Mutational analysis of a nanobody against a DUF3786 domain-containing protein

The target was a DUF3786 domain-containing protein from Lachnospiraceae: MEKQGQSVGRKKFFQNIGDYFNGKTEELSFACEALHGKRLEKGDVAYKLNLFSFLSIILRFWEADEDFPPTMQILVDKNVVDYMHYETLMFAITHMFDRIKKICADVIN

The starting nanobody, numbered sequentially rather than by antibody convention, was: QVQLVESGGGLVQPGRSLRLSCAASGYSGTFKYMAWYRQAPGKQRELVASILINGNTVYADSVKGRFTISRDNGKNTVYLQMNSLKPEDTAVYYCNVPAGSYWGQGTQVTVSS

This is the structural model for those sequences.
Amino acid sequence: MEKQGQSVGRKKFFQNIGDYFNGKTEELSFACEALHGKRLEKGDVAYKLNLFSFLSIILRFWEADEDFPPTMQILVDKNVVDYMHYETLMFAITHMFDRIKKICADVIN
Amino acid sequence: QVQLVESGGGLVQPGRSLRLSCAASGYSGTFKYMAWYRQAPGKQRELVASILINGNTVYADSVKGRFTISRDNGKNTVYLQMNSLKPEDTAVYYCNVPAGSYWGQGTQVTVSS
């Protein structure tokens, strides 16, 4: 099934997340796979992840280059607000990144 | 420049075992992350198992308890021990290093009576 999504969240939050994962694409890929993500095209790291059985998101990450800072993007189905409060969604996304960071920290060792 | 060469595939009866190997060459360092993927005809390529330089592993639910991934860090080589093989395991198995998106040519595993 193809889903057209929209970007969510605050710009500063995702800038901080992007800074954290810059230089850590192998670790991020491993963590997404540990969360049973499905690998996608487009991005230095790209996965479809299930936040809930009824809600998938798309994670796309690009490392910094000479012209651009690192970029973390989360896309969700545009109709998510029909059945989920925005702050509940952001809590779930934040929790997902906390899990990803824990997995990545174990890899760095 | 980086080359991945898979070996160890073949035709086996259900319940038997195979051991796959993948050697990486053309890279002076040690890869942090190496993985096995597989693709059956008409299906999307799927993760089978992955392993980090520190030994941590991830397995697909369908292979847990039957397959074991391991690596030799000194040789940039990853292995997949496949026990209790089932017809559903029939696929081309690929070695993957996500950094730089390197893939091998694949090795065929066929599980059939």
């Amino acid at each position: 099934m193809e889903k057209q999504g929209q970007s969510v969240g605050r710009k500063k939050f995702f800038q901080n997340i992007g800074d954290y994962f810059n230089g850590k694409t192998e670790e991020l890929s491993f963590a997404c796979e540990a969360l049973h993500g499905k690998r996608l095209e487009k991005g230095d790291v790209a996965y479809k992840l299930n936040l809930f059985s009824f809600l998938s998101i798309i994670l796309r990450f690009w490392e910094a280059d000479e012209d651009f800072p690192p970029t973390m993007q989360i896309l969700v189905d545009k109709n998510v607000v029909d059945y989920m409060h925005y702050e509940t969604l952001m809590f779930a996304i934040t929790h997902m990144f906390d899990r990803i960071k824990k997995i990545c920290a174990d890899v760095i060792n | 420049q980086v080359q991945l060469v898979e070996s160890g595939g073949g035709l086996v009866q259900p319940g038997r075992s195979l051991r796959l190997s993948c050697a990486a060459s053309g890279y002076s360092g040690t890869f942090k992350y190496m993985a096995w993927y597989r693709q059956a005809p008409g299906k999307q390529r799927e993760l089978v198992a992955s392993i980090l330089i520190n030994g941590n592993t991830v397995y697909a639910d369908s292979v847990k308890g039957r397959f074991t991934i391991s690596r030799d860090n000194g040789k940039n080589t990853v292995y997949l021990q496949m026990n209790s093989l089932k017809p559903e395991d029939t696929a081309v198995y690929y070695c993957n290093v996500p950094a730089g998106s390197y893939w091998g040519q694949g090795t065929q595993v066929t599980v059939s009576s």

Every structure and binding outcome described here was predicted by computation, not measured.

(1) Y33→K/L52→M/V58→N replaced three binder residues lying against target F30. In CDR1, Y33 had also hydrogen-bonded to target E26 and E33; in CDR2, L52 had touched target V107 and V58 target A34. The mutant was a poorer predicted binder than the starting design, which remained the incumbent. It could not be placed reliably, perhaps because less hydrophobic surface covered F30.

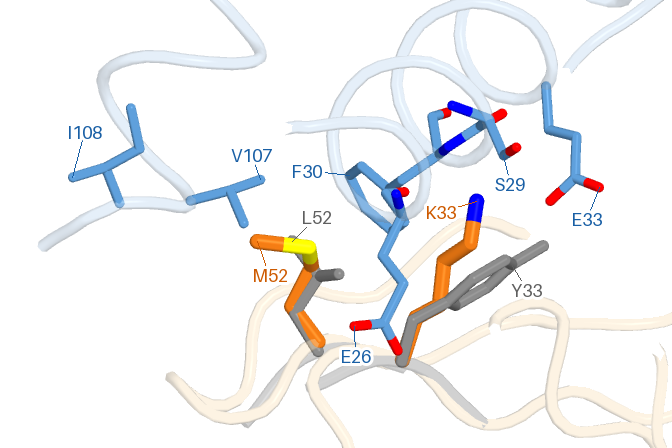
Y33→K and L52→M overlaid on the incumbent's pose near target E26, F30, E33 and V107, with old side chains gray, new ones orange and target residues blue. Dashes in these pictures mark polar contacts in a single prediction; the discussion ignores those that don't recur across predictions.

(2) K32→D/Y33→H/L52→G/N54→D altered two of the same positions, along with K32, which formed a salt bridge with target E27, and N54, which hydrogen-bonded to the backbone of target D106. Predicted affinity was lower, and no dependable pose emerged. The new aspartates may have been repelled by this acidic surface.

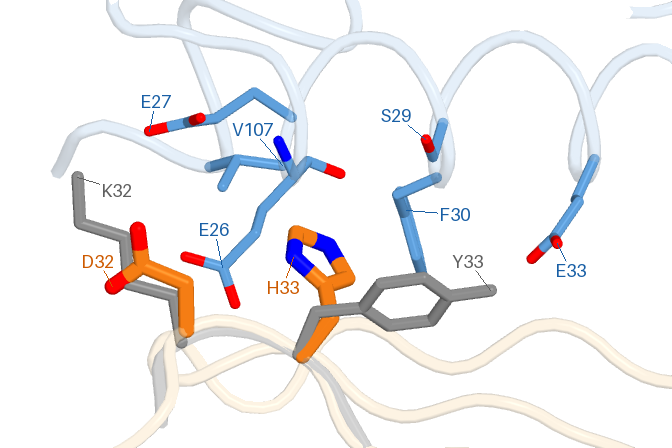
Y33→H and K32→D overlaid on the incumbent's pose near target E26, E27 and E33.

(3) K32→Y/Y33→W/T57→S/S101→R changed the same CDR1 pair, a threonine grazing target F30 and a CDR3 serine hydrogen-bonded to target R39. The mutant was inferior by the score, and its placement was uncertain. Losing the salt bridge and bringing one arginine toward another were both plausible costs.

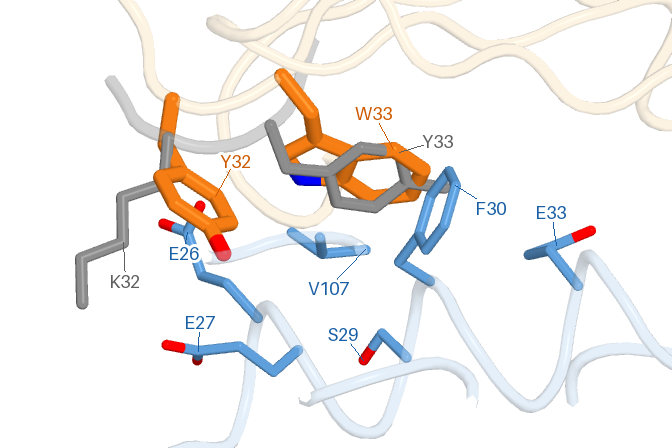
Y33→W and K32→Y beside target E26, E27, F30 and E33.

(4) Y33→D/L52→S/T57→P substituted two residues resting on target F30 and one that scarcely reached it. This was a poorer predicted binder, with no settled orientation. Small polar side chains would probably cover the ring badly, and aspartate would face target glutamates.

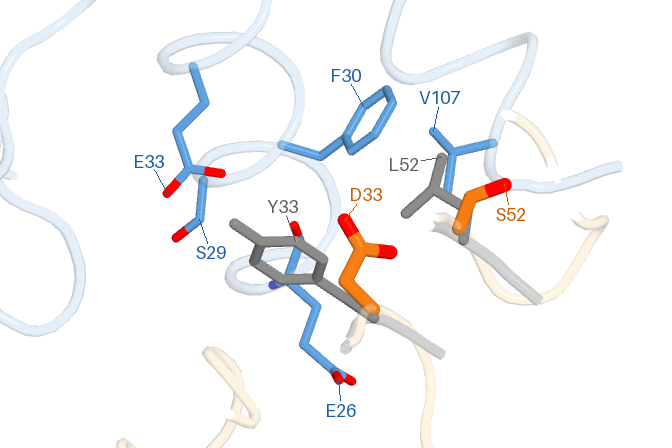
Y33→D and L52→S overlaid on the incumbent's pose near target F30, E33 and V107.

(5) A99→P changed a CDR3 alanine that lay against target E26. Predicted affinity was much higher, and the mutant became the incumbent. Proline touched target S29 as well as E26, while binder Y37, V58 and P98 gained contacts with target R39, E33 and E26, respectively. The rigid ring may have reshaped the loop and thereby reseated the nanobody.

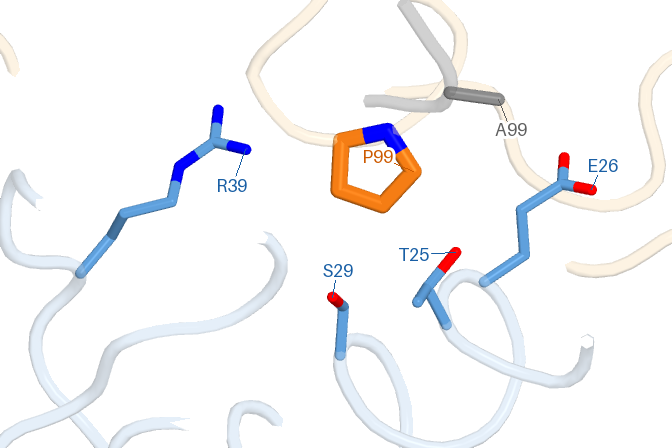
A99→P near target E26 and S29, with the earlier binder overlaid on the mutant's pose.

(6) K32→R/L52→I/N54→S exchanged the lysine paired with target E27, the leucine on target F30 and V107, and an asparagine that now only brushed target D106 and V107. The mutant was superior by the score and was carried forward. R32 kept the salt bridge and added a hydrogen bond to the backbone of target I108. I52 extended its contacts to target E26 and E27, and binder S54 and N56 settled against V107. Arginine's extra hydrogen-bond donors and the closer CDR2 fit could both have contributed.

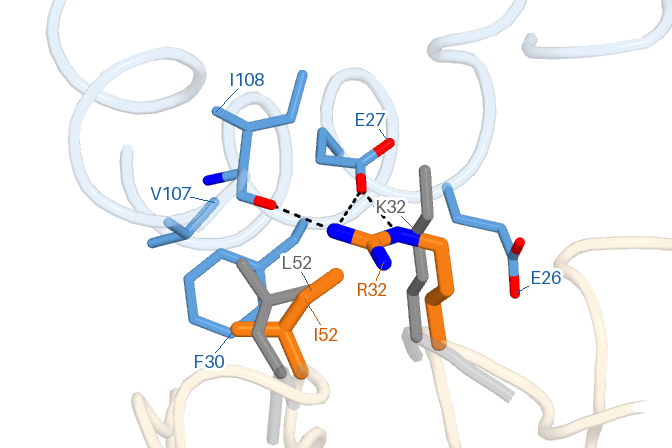
K32→R and L52→I beside target E27, F30, V107 and I108.

(7) R32→F replaced the arginine linking target E26, E27 and I108. Predicted affinity was far lower, and the complex could not be modelled with confidence. Phenylalanine offers neither charge nor side-chain hydrogen bonds, so this single mutation suggested that the acidic site needed a basic partner.

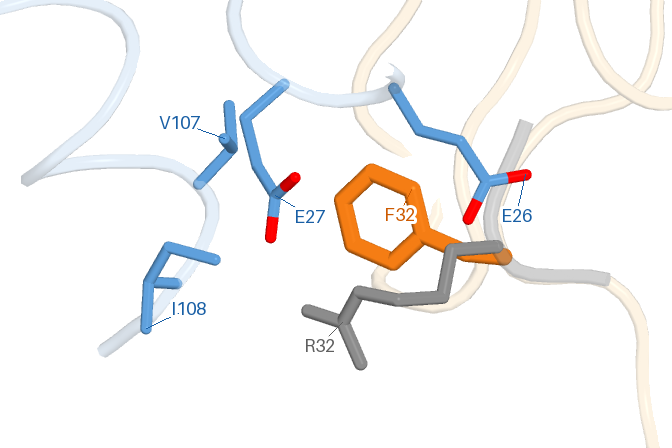
R32→F beside target E26, E27 and I108.

(8) Y33→R/N56→A/P98→G/P99→A replaced the tyrosine spanning target E26, F30 and E33, an asparagine on target F30 and V107, and two prolines against E26, of which P99 also touched target S29. This better predicted binder became the incumbent. R33 formed a salt bridge with E33 and lay along E26, S29 and F30, despite the nearby positive charge of target R39. A56 retained only F30, which binder S50 now touched too, and G98 hardly reached E26. A99 met target T25 and made backbone hydrogen bonds to S29 and R39, while binder G100 gained a backbone bond to R39 and N96 lost its bond there. The ion pair and a more flexible CDR3 may have acted together.

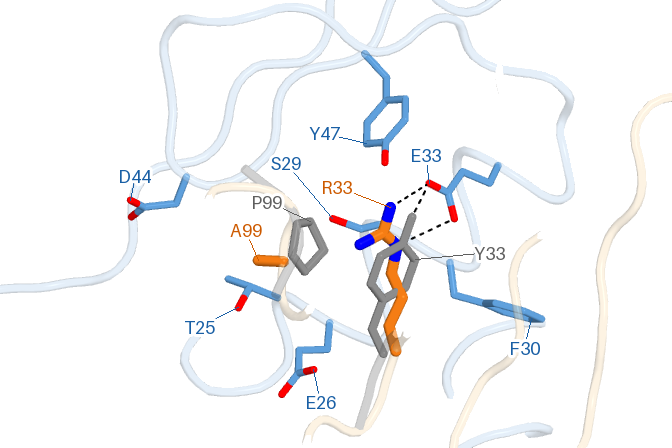
Y33→R and P99→A beside target T25, S29, F30 and E33.

(9) S50→N/I52→W/S54→M enlarged three CDR2 residues. S50 had touched target F30 and hydrogen-bonded to E33, I52 had contacted target E27, F30 and V107, and S54 had rested on V107. The mutant was markedly inferior by the score. No reliable pose was found, possibly because the added bulk crowded the interface.

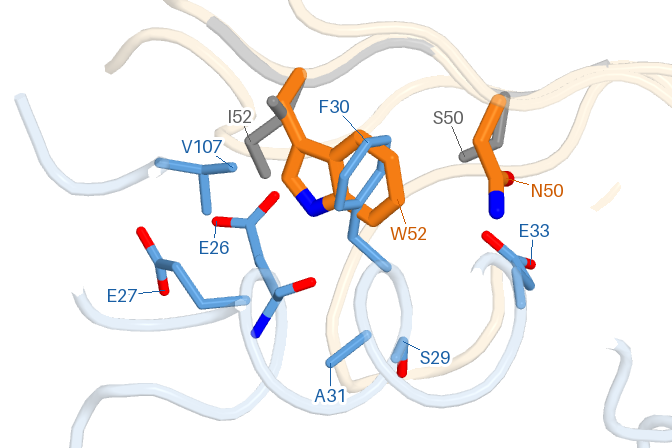
I52→W and S50→N overlaid on the incumbent's pose near target F30, E33 and V107.

(10) I51→V shortened a CDR2 residue that barely reached target F30. Predicted affinity was essentially unchanged, and the incumbent stood. Valine was equally peripheral, so the missing methyl group probably mattered little.

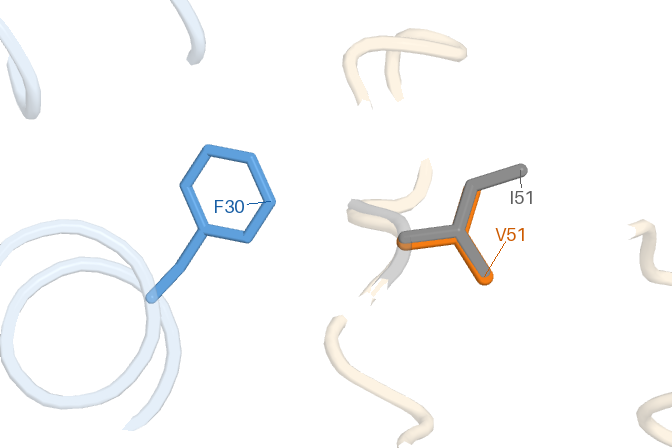
I51→V beside target F30.

(11) Y27→I/R33→Y/G98→D/G100→W changed a CDR1 tyrosine without stable target contact, the arginine paired with target E33, and glycines that grazed target E26 and bonded to target R39, respectively. The result was a much poorer predicted binder. I27 remained uninvolved, Y33 offered E33 only a hydrogen bond, and W100 lay against R39 without the backbone bond. Binder Y37, S50 and A99 lost contact with target R39, F30 and T25, although A99 gained E26. D98 brought a negative charge close to E26, which likely compounded the loss of the salt bridge.

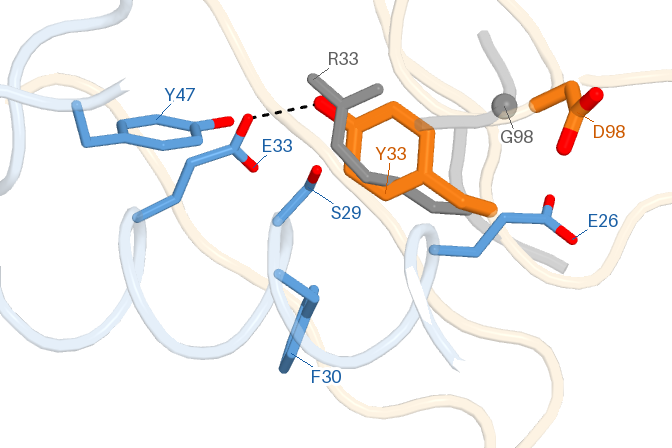
R33→Y and G98→D beside target E26, F30 and E33.

(12) T30→G/R32→K/I52→L/G98→K combined reversions at the residues contacting target E27 with changes to a non-contacting CDR1 threonine and the glycine near target E26. Predicted affinity was lower. G30 stayed clear of the target, and K98 touched E26. K32 kept the salt bridge but not the bond to target I108, L52 lost E27, and binder S54 left target V107. These losses suggested that the arginine and isoleucine together fitted better, although neither reversion was tested alone.

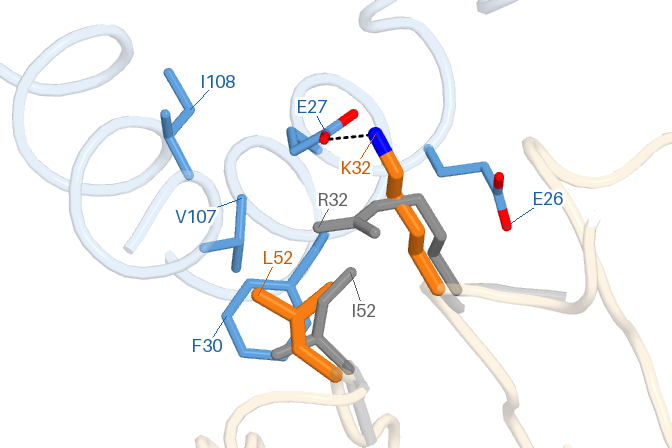
R32→K and I52→L beside target E27, V107 and I108.

(13) G98→H added a side chain where glycine had only skimmed target E26. The mutant was comparable by the score and was not retained. Histidine rested on E26, and binder R32 traded its bond to target I108 for one to the backbone of target G23 and a salt bridge with E26. Binder G100 lost its bond to target R39, so gains and losses apparently cancelled.

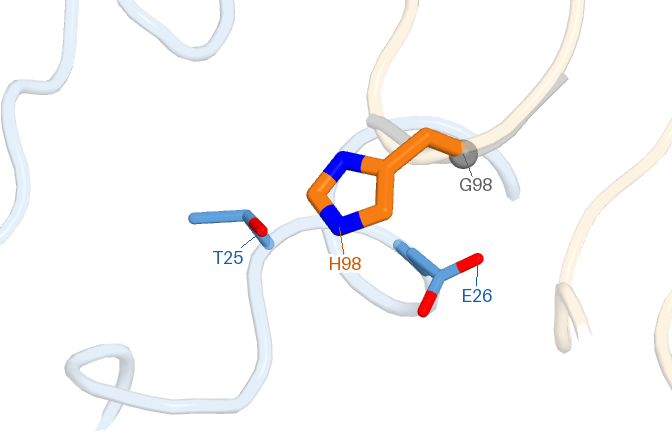
G98→H beside target T25 and E26.

(14) F31→T replaced a CDR1 residue in marginal contact with target E26. Predicted affinity stayed about level, leaving the incumbent in place. Threonine was just as marginal, binder R32 again shifted from target I108 to G23 and E26, and binder W103 met target R39. The aromatic ring seemed dispensable.

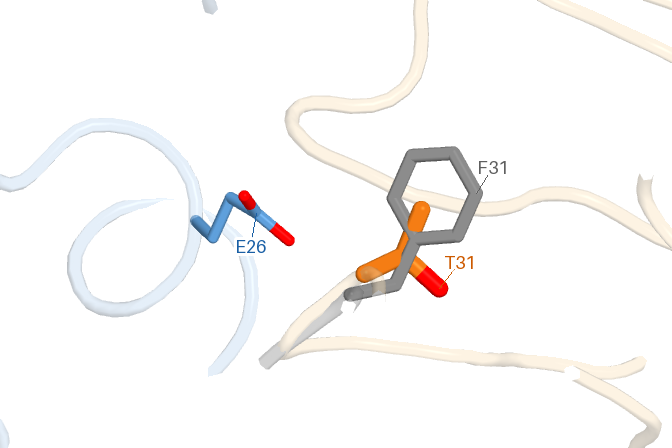
F31→T beside target E26.

(15) R33→N/I52→W/T57→D altered the partner of target E33, the isoleucine between target E27, F30 and V107, and the threonine at the edge of F30. The mutant was a far poorer predicted binder and had no trustworthy pose. Asparagine cannot form the salt bridge, and tryptophan may have been too large.

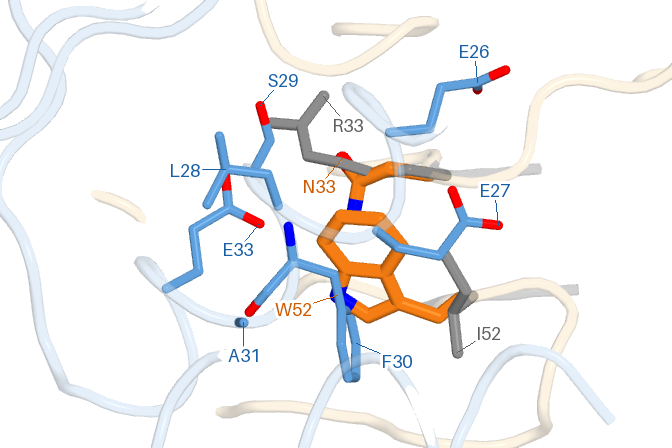
I52→W and R33→N overlaid on the incumbent's pose near target E27, F30 and E33.

(16) S50→A removed the hydroxyl bonded to target E33 from a residue that also touched target F30. The score did not separate the mutant from the incumbent, which was kept. Alanine preserved the F30 contact, implying that the hydrogen bond contributed little.

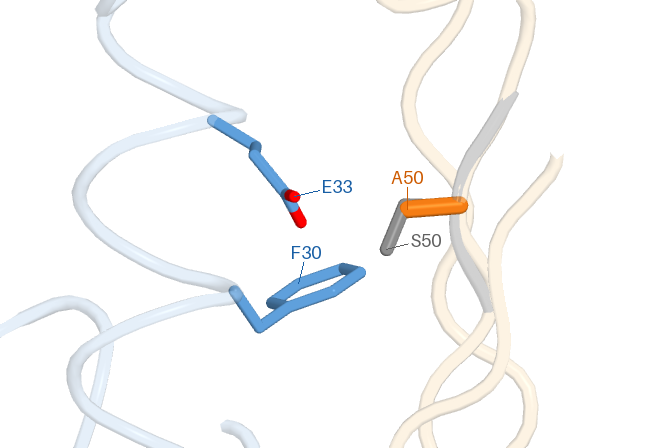
S50→A beside target F30 and E33.

(17) R33→K changed the basic residue that lay along target E26, S29 and F30 and paired with E33. Predicted affinity was much lower, and the pose became uncertain. Positive charge alone was therefore insufficient. Arginine's flat guanidinium group may combine packing and hydrogen bonding in a way that lysine cannot.

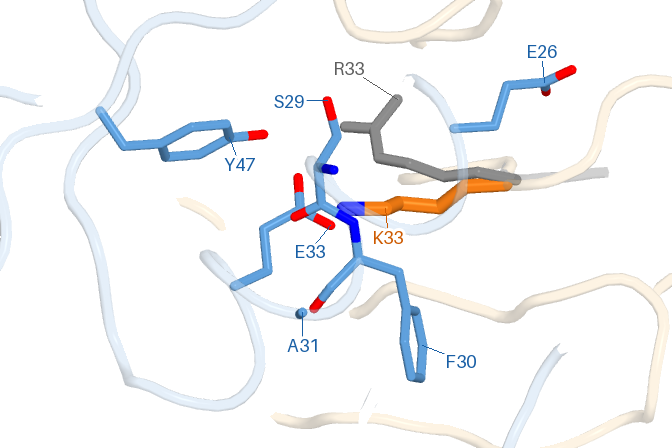
R33→K overlaid on the incumbent's pose near target S29, F30 and E33.

(18) R33→K/S50→G/T57→S changed two residues contacting target F30 and E33, plus the threonine bordering F30. The mutant was greatly inferior by the score and could not be positioned confidently. The lysine alone could account for this, leaving the other effects unknown.

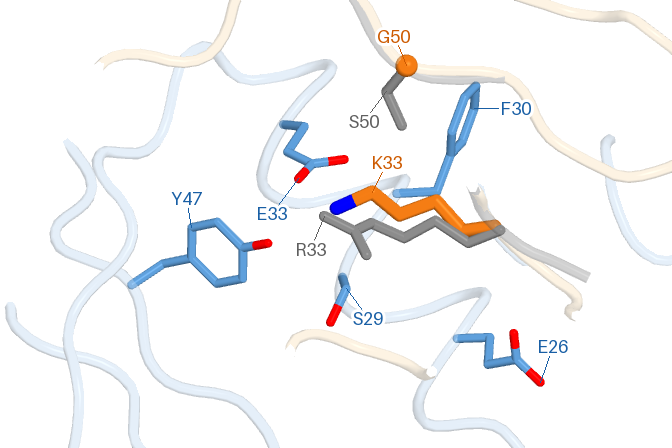
R33→K and S50→G overlaid on the incumbent's pose near target F30 and E33.

(19) S50→L/S54→T/G100→N enlarged residues contacting target F30 and E33, V107, and R39, respectively. This was a much poorer predicted binder, without a credible pose. Leucine may have overfilled a site that accepted serine or alanine, or losing glycine may have disturbed CDR3.

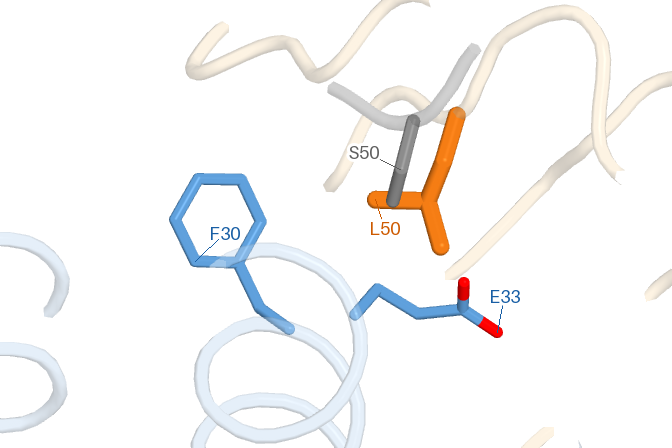
S50→L beside target F30 and E33.

The best design overall was mutant 8, a far better predicted binder than the starting nanobody, with a confidently modelled interface. It carried K32→R/Y33→R/L52→I/N54→S/N56→A/P98→G, with position 99 restored to alanine: QVQLVESGGGLVQPGRSLRLSCAASGYSGTFRRMAWYRQAPGKQRELVASIIISGATVYADSVKGRFTISRDNGKNTVYLQMNSLKPEDTAVYYCNVGAGSYWGQGTQVTVSS

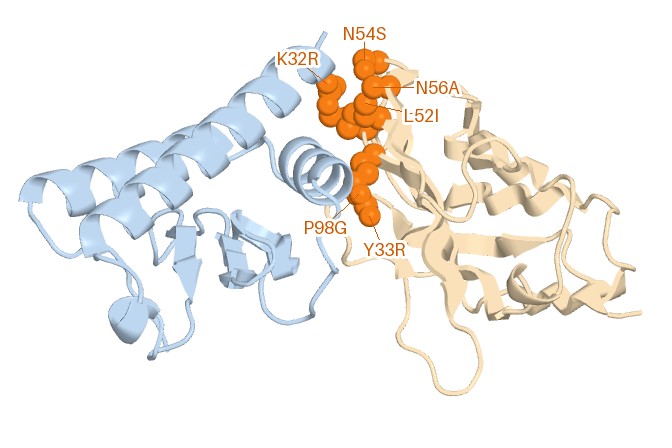
The final complex, with the target pale blue, the binder pale orange and side chains differing from the start shown as orange spheres.

The predictions favored two CDR1 arginines facing the target's acidic helix, R32 paired with target E27 and R33 with target E33. Lysine could keep the salt bridge at binder position 32 but was no substitute at 33. Around target F30 and V107, they favored compact CDR2 side chains: serine or alanine at 50, with I52, S54, A56 and V58, although these four were never varied alone. Framework Y37 and L47 also met target E33, and a CDR3 with small residues at 99 and 100 made backbone bonds to target S29 and R39. Binder positions 31, 51 and 98 tolerated some change. The predictions argued against aromatic residues at 32 and, on evidence from combined mutations only, against acidic residues near the target's glutamates and added bulk at 50, 52 or 100.